The surface covered by the starting binder lay mainly along the β-strands of the target, a DUF1573 domain-containing protein from Flavobacteriaceae. It combined small polar side chains and a hydrophobic patch with charged residues on the strands and adjoining loops. The binder was a helical miniprotein of 87 residues. All structures and changes in binding described here were predicted by computation, and none was measured.

Target sequence: MKKILLVAVLSIMGVAHAQTPNANAKPATPQPAQPAQKVDGPQITFENETIDYGTIPHNADGNREFVFVNTGNKPLIIESAQGSCGCTVPTTPKDPIQPGQRGVIGVRYATDRVGQFTKNVTVRSNAVGNEIKVLTIKGNVLQAPQPERTTPVKS

Starting binder sequence: SEEEKRRRRERMEKEKKIMIKLLKKLYKKYGAQEFKLLIKVLENHNMDDEAVEDFISVLENMEKTKNKELKKIFKELKKIYKKLMLQ

The predicted pose of the binder on its target:
Amino acid sequence: MKKILLVAVLSIMGVAHAQTPNANAKPATPQPAQPAQKVDGPQITFENETIDYGTIPHNADGNREFVFVNTGNKPLIIESAQGSCGCTVPTTPKDPIQPGQRGVIGVRYATDRVGQFTKNVTVRSNAVGNEIKVLTIKGNVLQAPQPERTTPVKS
Amino acid sequence: SEEEKRRRRERMEKEKKIMIKLLKKLYKKYGAQEFKLLIKVLENHNMDDEAVEDFISVLENMEKTKNKELKKIFKELKKIYKKLMLQ
Repeated sequence: MKKILLVAVLSIMGVAHAQTPNANAKPATPQPAQPAQKVDGPQITFENETIDYGTIPHNADGNREFVFVNTGNKPLIIESAQGSCGCTVPTTPKDPIQPGQRGVIGVRYATDRVGQFTKNVTVRSNAVGNEIKVLTIKGNVLQAPQPERTTPVKS
Repeated sequence: SEEEKRRRRERMEKEKKIMIKLLKKLYKKYGAQEFKLLIKVLENHNMDDEAVEDFISVLENMEKTKNKELKKIFKELKKIYKKLMLQ
């Protein structure tokens, strides 16, 4: 009787008590927040994965920094970082980042490019489970004050 | 004309949705995090010609993978995306 088997499965689920699964009696205790996952290996955790330049003048300083921490237990190696255009030039630390230490992915946007922008930096590392990260920069570059012919209407 | 520019952006937004659906299927099939990240990139951009060029560059960055099967998939995605967006 296949329908009896189905009812038995639903009854088990409806009991809502810790089974003896071979793996996990997970406590029902509410967790205020799980602590940061402790990973065996390097791990990369950025303070912010998006930087908004806001509205900036033409040729304003285009340099910004993505700060990260090695939240793992092994040295973190940044293998590469690549911008989504030549207008977005990342820099990376060359030395391993030790557990608990901060590192920086630098980025320079070409602020001679007028207008709103959204660009990406693809970061590759040996971080376990996060070997690739995609960071975002965005903002709006104002048009330069043009030396417009302000010989306006010839009087 | 401004109407033609508006229609172009609207078509690109529709094609973006098609691309996202394809990427979701690829993520289910292959499990590679690159597909999930590509979806995030597309969702963060309003479509215009520059956004199209930027996404192509992101795909080219993804092609640098050591996984030969994924490399082929990213090359095909780039072809599909260009056909969808550049006519």

The binder's second helix placed Leu37 against the target's Ile132 and Val134, and Lys40 beside its Glu49. From the third helix, Glu50 and Asp54 reached a basic region formed by the target's Arg113 and Lys119. Each mutant was made from, and compared with, the best design so far, termed the incumbent.

K40W was predicted to weaken binding greatly. Lys40 had formed a salt bridge with the target's Glu49, whereas the mutant could not be placed reliably on the target. A bulky, neutral indole was probably a poor substitute for a flexible cation beside this acid.

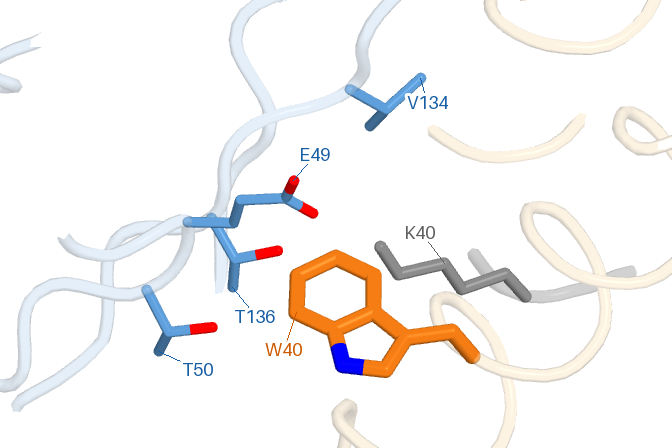
K40W beside target Glu49, Thr50, Val134 and Thr136, with the old side chain in gray, the new one in orange and target residues in blue. Dashes in these pictures mark polar contacts in a single prediction; only those that persist from model to model count as bonds in the text.

V41A+E50F also brought a large predicted loss. Val41 had rested against the target's Asn120, and Glu50 had paired with its Arg113 and Lys119. No dependable binding mode remained. Reduced packing and the removal of a complementary charge were both plausible causes, and the mutant did not separate them.

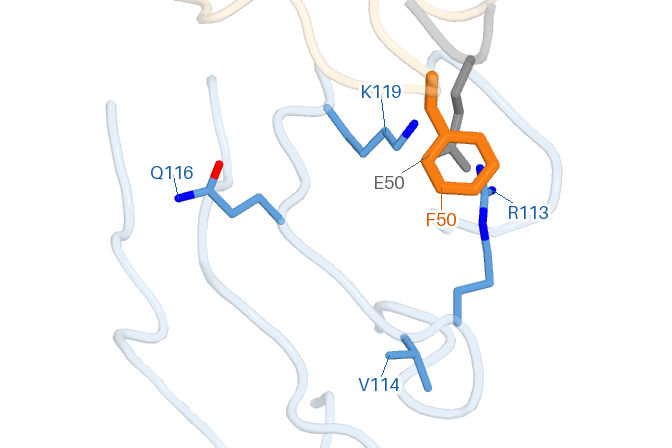
E50F with target Arg113, Val114, Gln116 and Lys119.

For N44L, the predicted effect was negative. Asn44, in the second helix, had only grazed the target's Thr118 and Thr136, yet leucine left the binder's placement uncertain. Such marginal contacts did little to explain the loss.

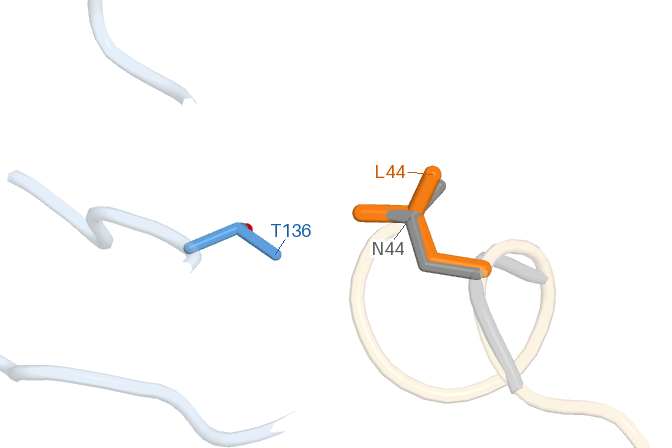
N44L near target Thr136, with the mutant laid onto the earlier pose.

E34A+E50D was predicted to be tolerated, with essentially no change, and the incumbent was retained. Alanine gave up the faint contact between Glu34, in the second helix, and the target's Ile132. The shorter Asp50 only just reached the target's Arg113 and Lys119, in place of two salt bridges. A negative charge near this pair may have sufficed without close pairing.

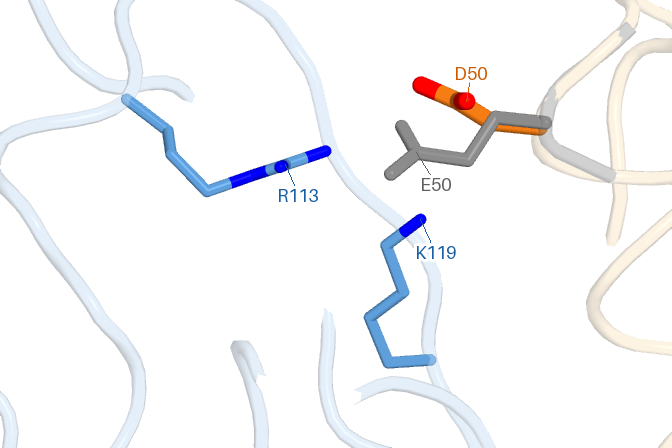
E50D with target Arg113 and Lys119, with the old binder laid onto the new pose.

With M62Q, the modelled interaction became much weaker. Met62, in the third helix, had packed against the target's Ile132, and the glutamine mutant found no convincing position on the target. Since the two side chains are similar in length, the likely problem was a polar amide on a hydrophobic patch.

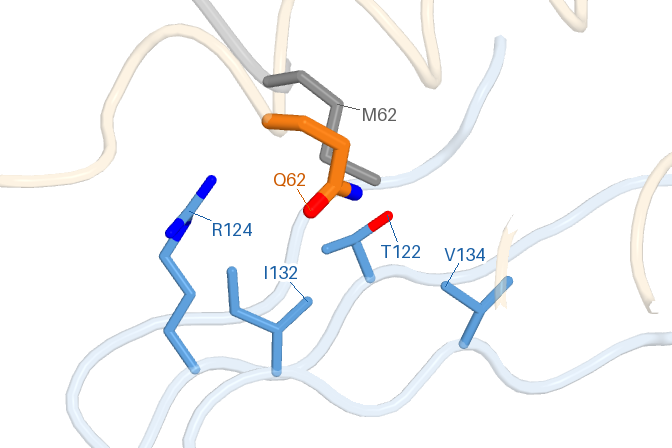
M62Q among target Thr122, Arg124, Ile132 and Val134.

D54H was predicted to be severely damaging. Asp54 had both lain against the target's Ser84 and formed a salt bridge with its Lys119. With histidine, the complex was no longer well defined, perhaps because a larger, mostly neutral ring could not replace that charge pair.

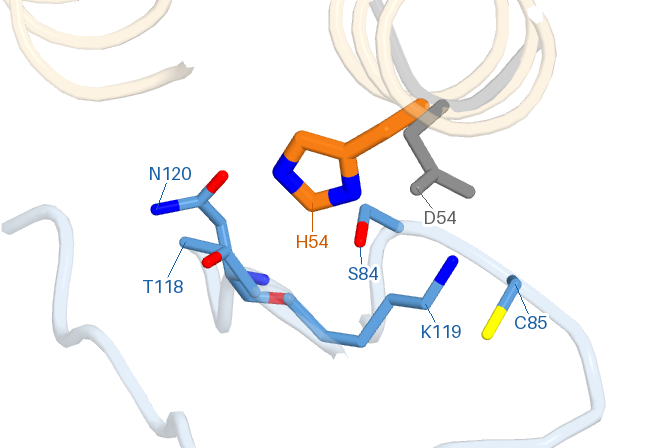
D54H laid onto the earlier pose, near target Ser84, Lys119 and Asn120.

A large predicted loss likewise followed D54S+T65A. Serine removed the charge facing the target's Lys119, while alanine replaced a loop threonine that had brushed its Arg124. The mutant's own contacts could not be assigned. Because serine is small, the result pointed to charge more than crowding at position 54, although T65A may have contributed.

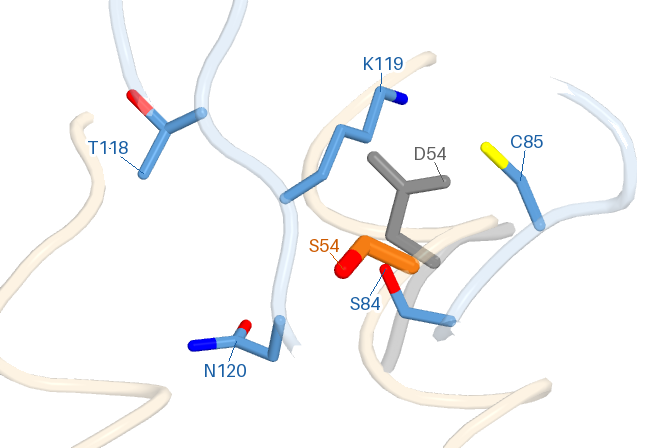
D54S laid onto the earlier pose, near target Ser84, Cys85 and Lys119.

N44Y was predicted to weaken binding. The light contacts of Asn44 with the target's Thr118 and Thr136 gave way to an uncertain complex, as they had with leucine. The two results suggested that a small polar residue suited this peripheral site better than a larger, more hydrophobic one.

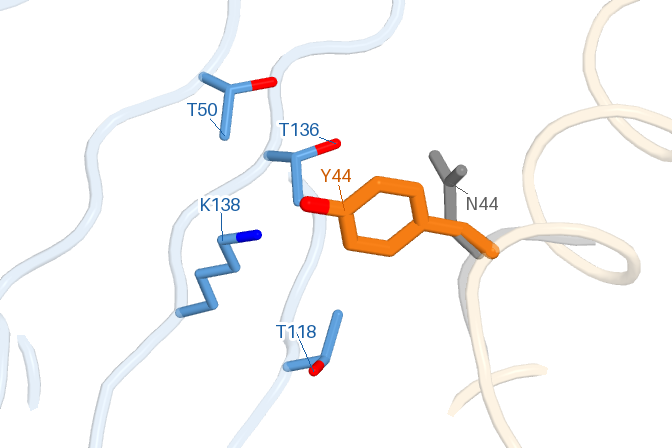
N44Y laid onto the earlier pose, with target Thr50, Thr118, Thr136 and Lys138.

The predicted effect of D54W was strongly negative. Tryptophan offered no charge to the target's Lys119 and much more bulk beside its Ser84, and no reliable arrangement emerged. Replacements of very different sizes had now fared alike, consistent with a need for the carboxylate.

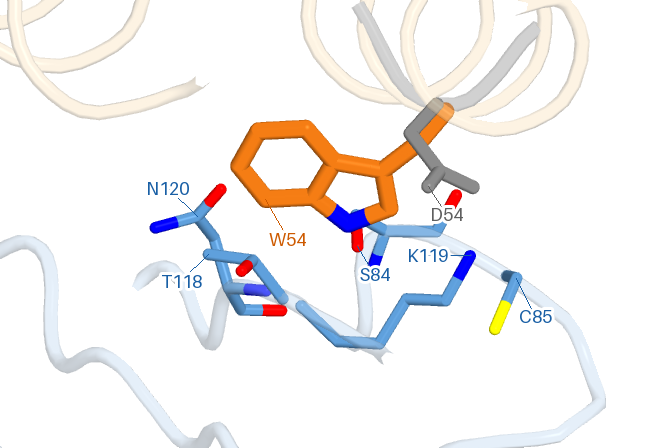
D54W laid onto the earlier pose, near target Ser84, Thr118 and Lys119.

N61V was predicted to strengthen binding, and the mutant became the incumbent. Asn61, in the third helix, had packed only against the target's Gln82, whereas valine also engaged its Thr122 and Arg124. The binder's Asp54 gained a hydrogen bond to target Ser84 as well. Polar side chains have nonpolar carbon segments, and the compact valine probably fitted against these.

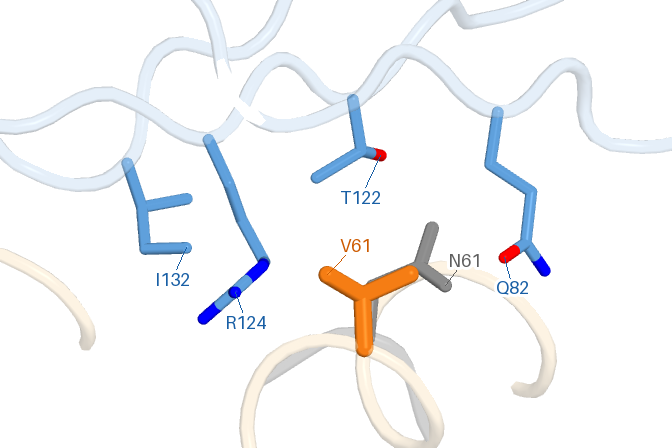
N61V with target Gln82, Thr122 and Arg124, with the old binder laid onto the new pose.

Against this new incumbent, E50P produced a large predicted loss. The salt bridges to the target's Arg113 and Lys119 were no longer possible, and the binder could not be positioned with confidence. Proline may also have distorted the third helix by constraining its backbone.

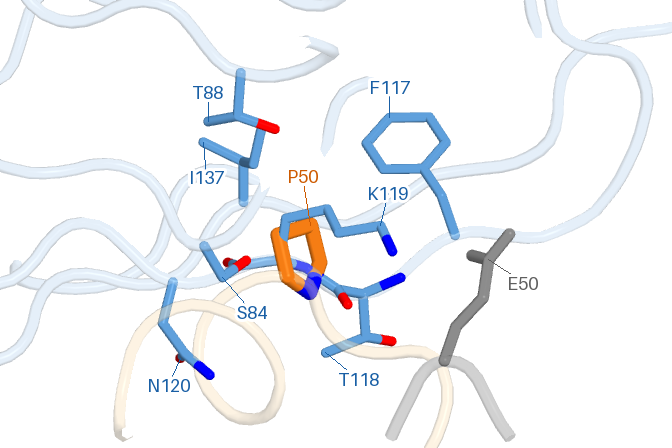
E50P laid onto the earlier pose, with target Ser84, Phe117, Thr118 and Lys119.

E50W made the modelled interaction weaker. Tryptophan still lay against the target's Arg113 and Lys119, but packing had replaced the salt bridges. Aromatic rings can interact favorably with cations, yet here that apparently did not repay the loss of the acid.

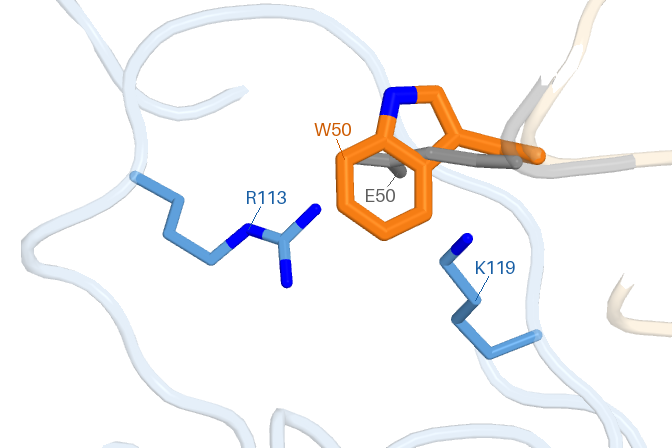
E50W beside target Arg113 and Lys119.

V58I+K66R gave a large predicted gain, and both edits were carried forward. Val58, in the third helix, had merely skimmed the target's Asn120, Thr122 and Val134, while isoleucine, one carbon larger, settled against Asn120. In the following loop, Lys66 had lacked a stable partner, but arginine formed a salt bridge with the target's Glu79 despite the nearby positive charge of its Arg124. The hydrogen bond from binder Asp54 to target Ser84 disappeared. Fuller packing, the new charge pair or both could have supplied the gain.

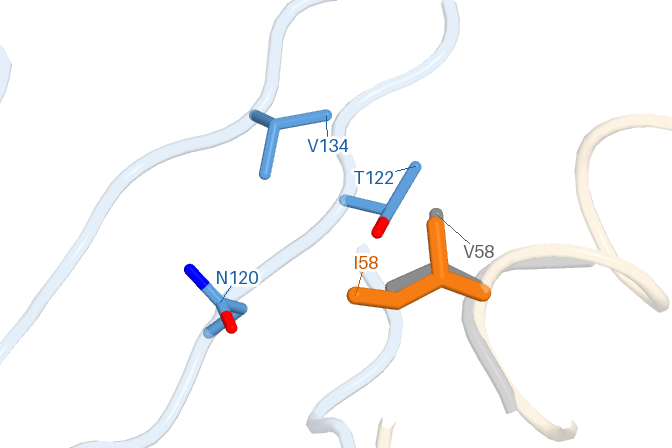
V58I with target Asn120, Thr122 and Val134.

L77M was predicted to be highly damaging. Neither residue at this site in the fourth helix made lasting contact with the target. The binder nevertheless shifted, and its Ile58 picked up contact with target Val134. The contacts did not account for the loss, which may have arisen from altered packing within the binder.

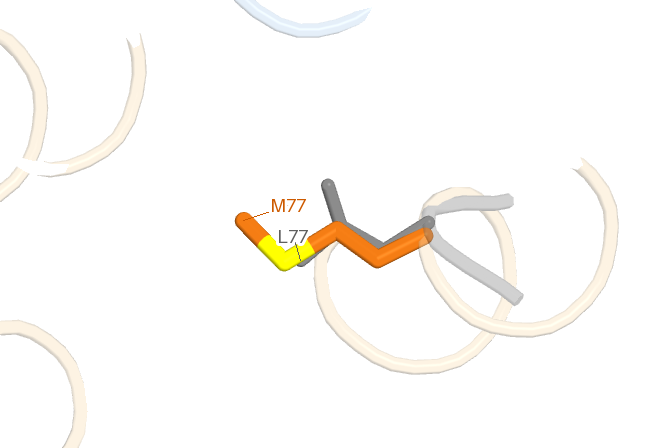
L77M, with no target residue close enough to be drawn.

With I58V+L84V, predicted binding weakened sharply. Val58 still met the target's Asn120, and Val84, in the fourth helix, lightly touched its Ile4 and Leu5, where leucine had had no steady partner. The binder moved, bringing its Ile18 onto target Leu5. Its Asp54 traded the salt bridge with target Lys119 for hydrogen bonds to Ser84 and the Asn120 backbone, and its His45 lost a hydrogen bond to target Asn120. This exchange was probably unfavorable, but neither edit could be singled out.

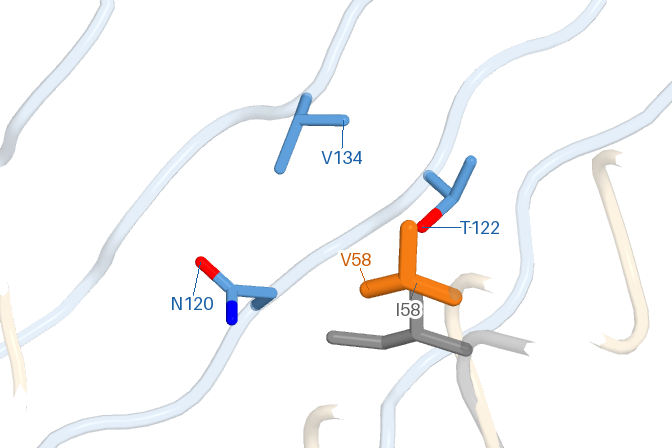
I58V with target Asn120, Thr122 and Val134.

L37E was predicted to be highly advantageous and was adopted. Leu37 had covered the target's Ile132 and Val134. Glutamate lay along its Lys133 and Val134, forming a salt bridge with the former and a hydrogen bond to the backbone of the latter. The binder's Lys40 also gained a hydrogen bond to that backbone, while its Val41 and Ile58 gained packing against target Asn120 and Val134, respectively. Glutamate thus appeared to preserve packing through its stem while adding polar bonds that outweighed any repulsion from the target's nearby Glu49.

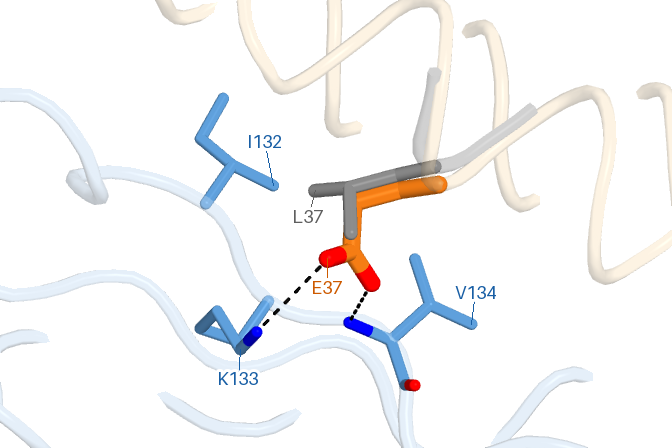
L37E with target Ile132, Lys133 and Val134.

The best design overall was L37E+V58I+N61V+K66R, which had a confidently modelled interface and a large predicted gain over the start.

Final binder sequence: SEEEKRRRRERMEKEKKIMIKLLKKLYKKYGAQEFKELIKVLENHNMDDEAVEDFISILEVMEKTRNKELKKIFKELKKIYKKLMLQ

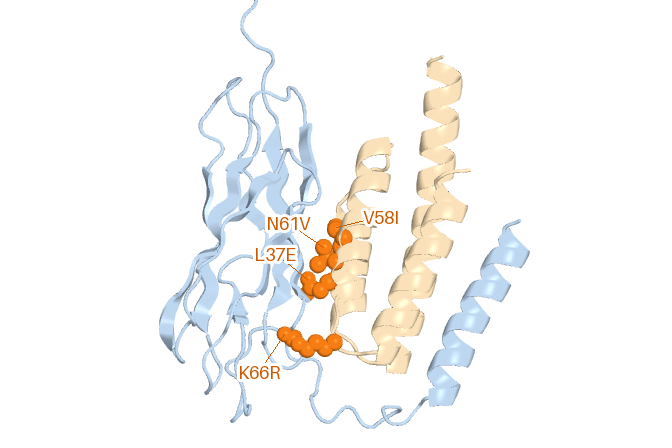
The final complex, with the target in pale blue, the binder in pale orange and side chains that differ from the start as orange spheres.

Taken together, the predictions favored a binder with close nonpolar packing on the target's strands and complementary charges around it. The packing came from Val41, Ile58, Val61 and Met62, set against the target's Gln82, Asn120, Thr122, Arg124, Ile132 and Val134. Acids were favored at binder position 37, facing target Lys133, at 54, facing Lys119, and at 50, facing Arg113 and Lys119, where aspartate also seemed acceptable. A basic residue was favored at 40, opposite target Glu49. Arg66 paired with the target's Glu79 and Glu131 in the final model, although its benefit was never separated from that of Ile58. The binder's first and fourth helices also contacted the target's N-terminal helix in that model, through residues that no edit tested.

The predictions argued against removing the charges at binder positions 40, 50 and 54, making 62 polar, placing larger hydrophobic residues at 44, or assuming that a site without target contact, such as Leu77, was free to change.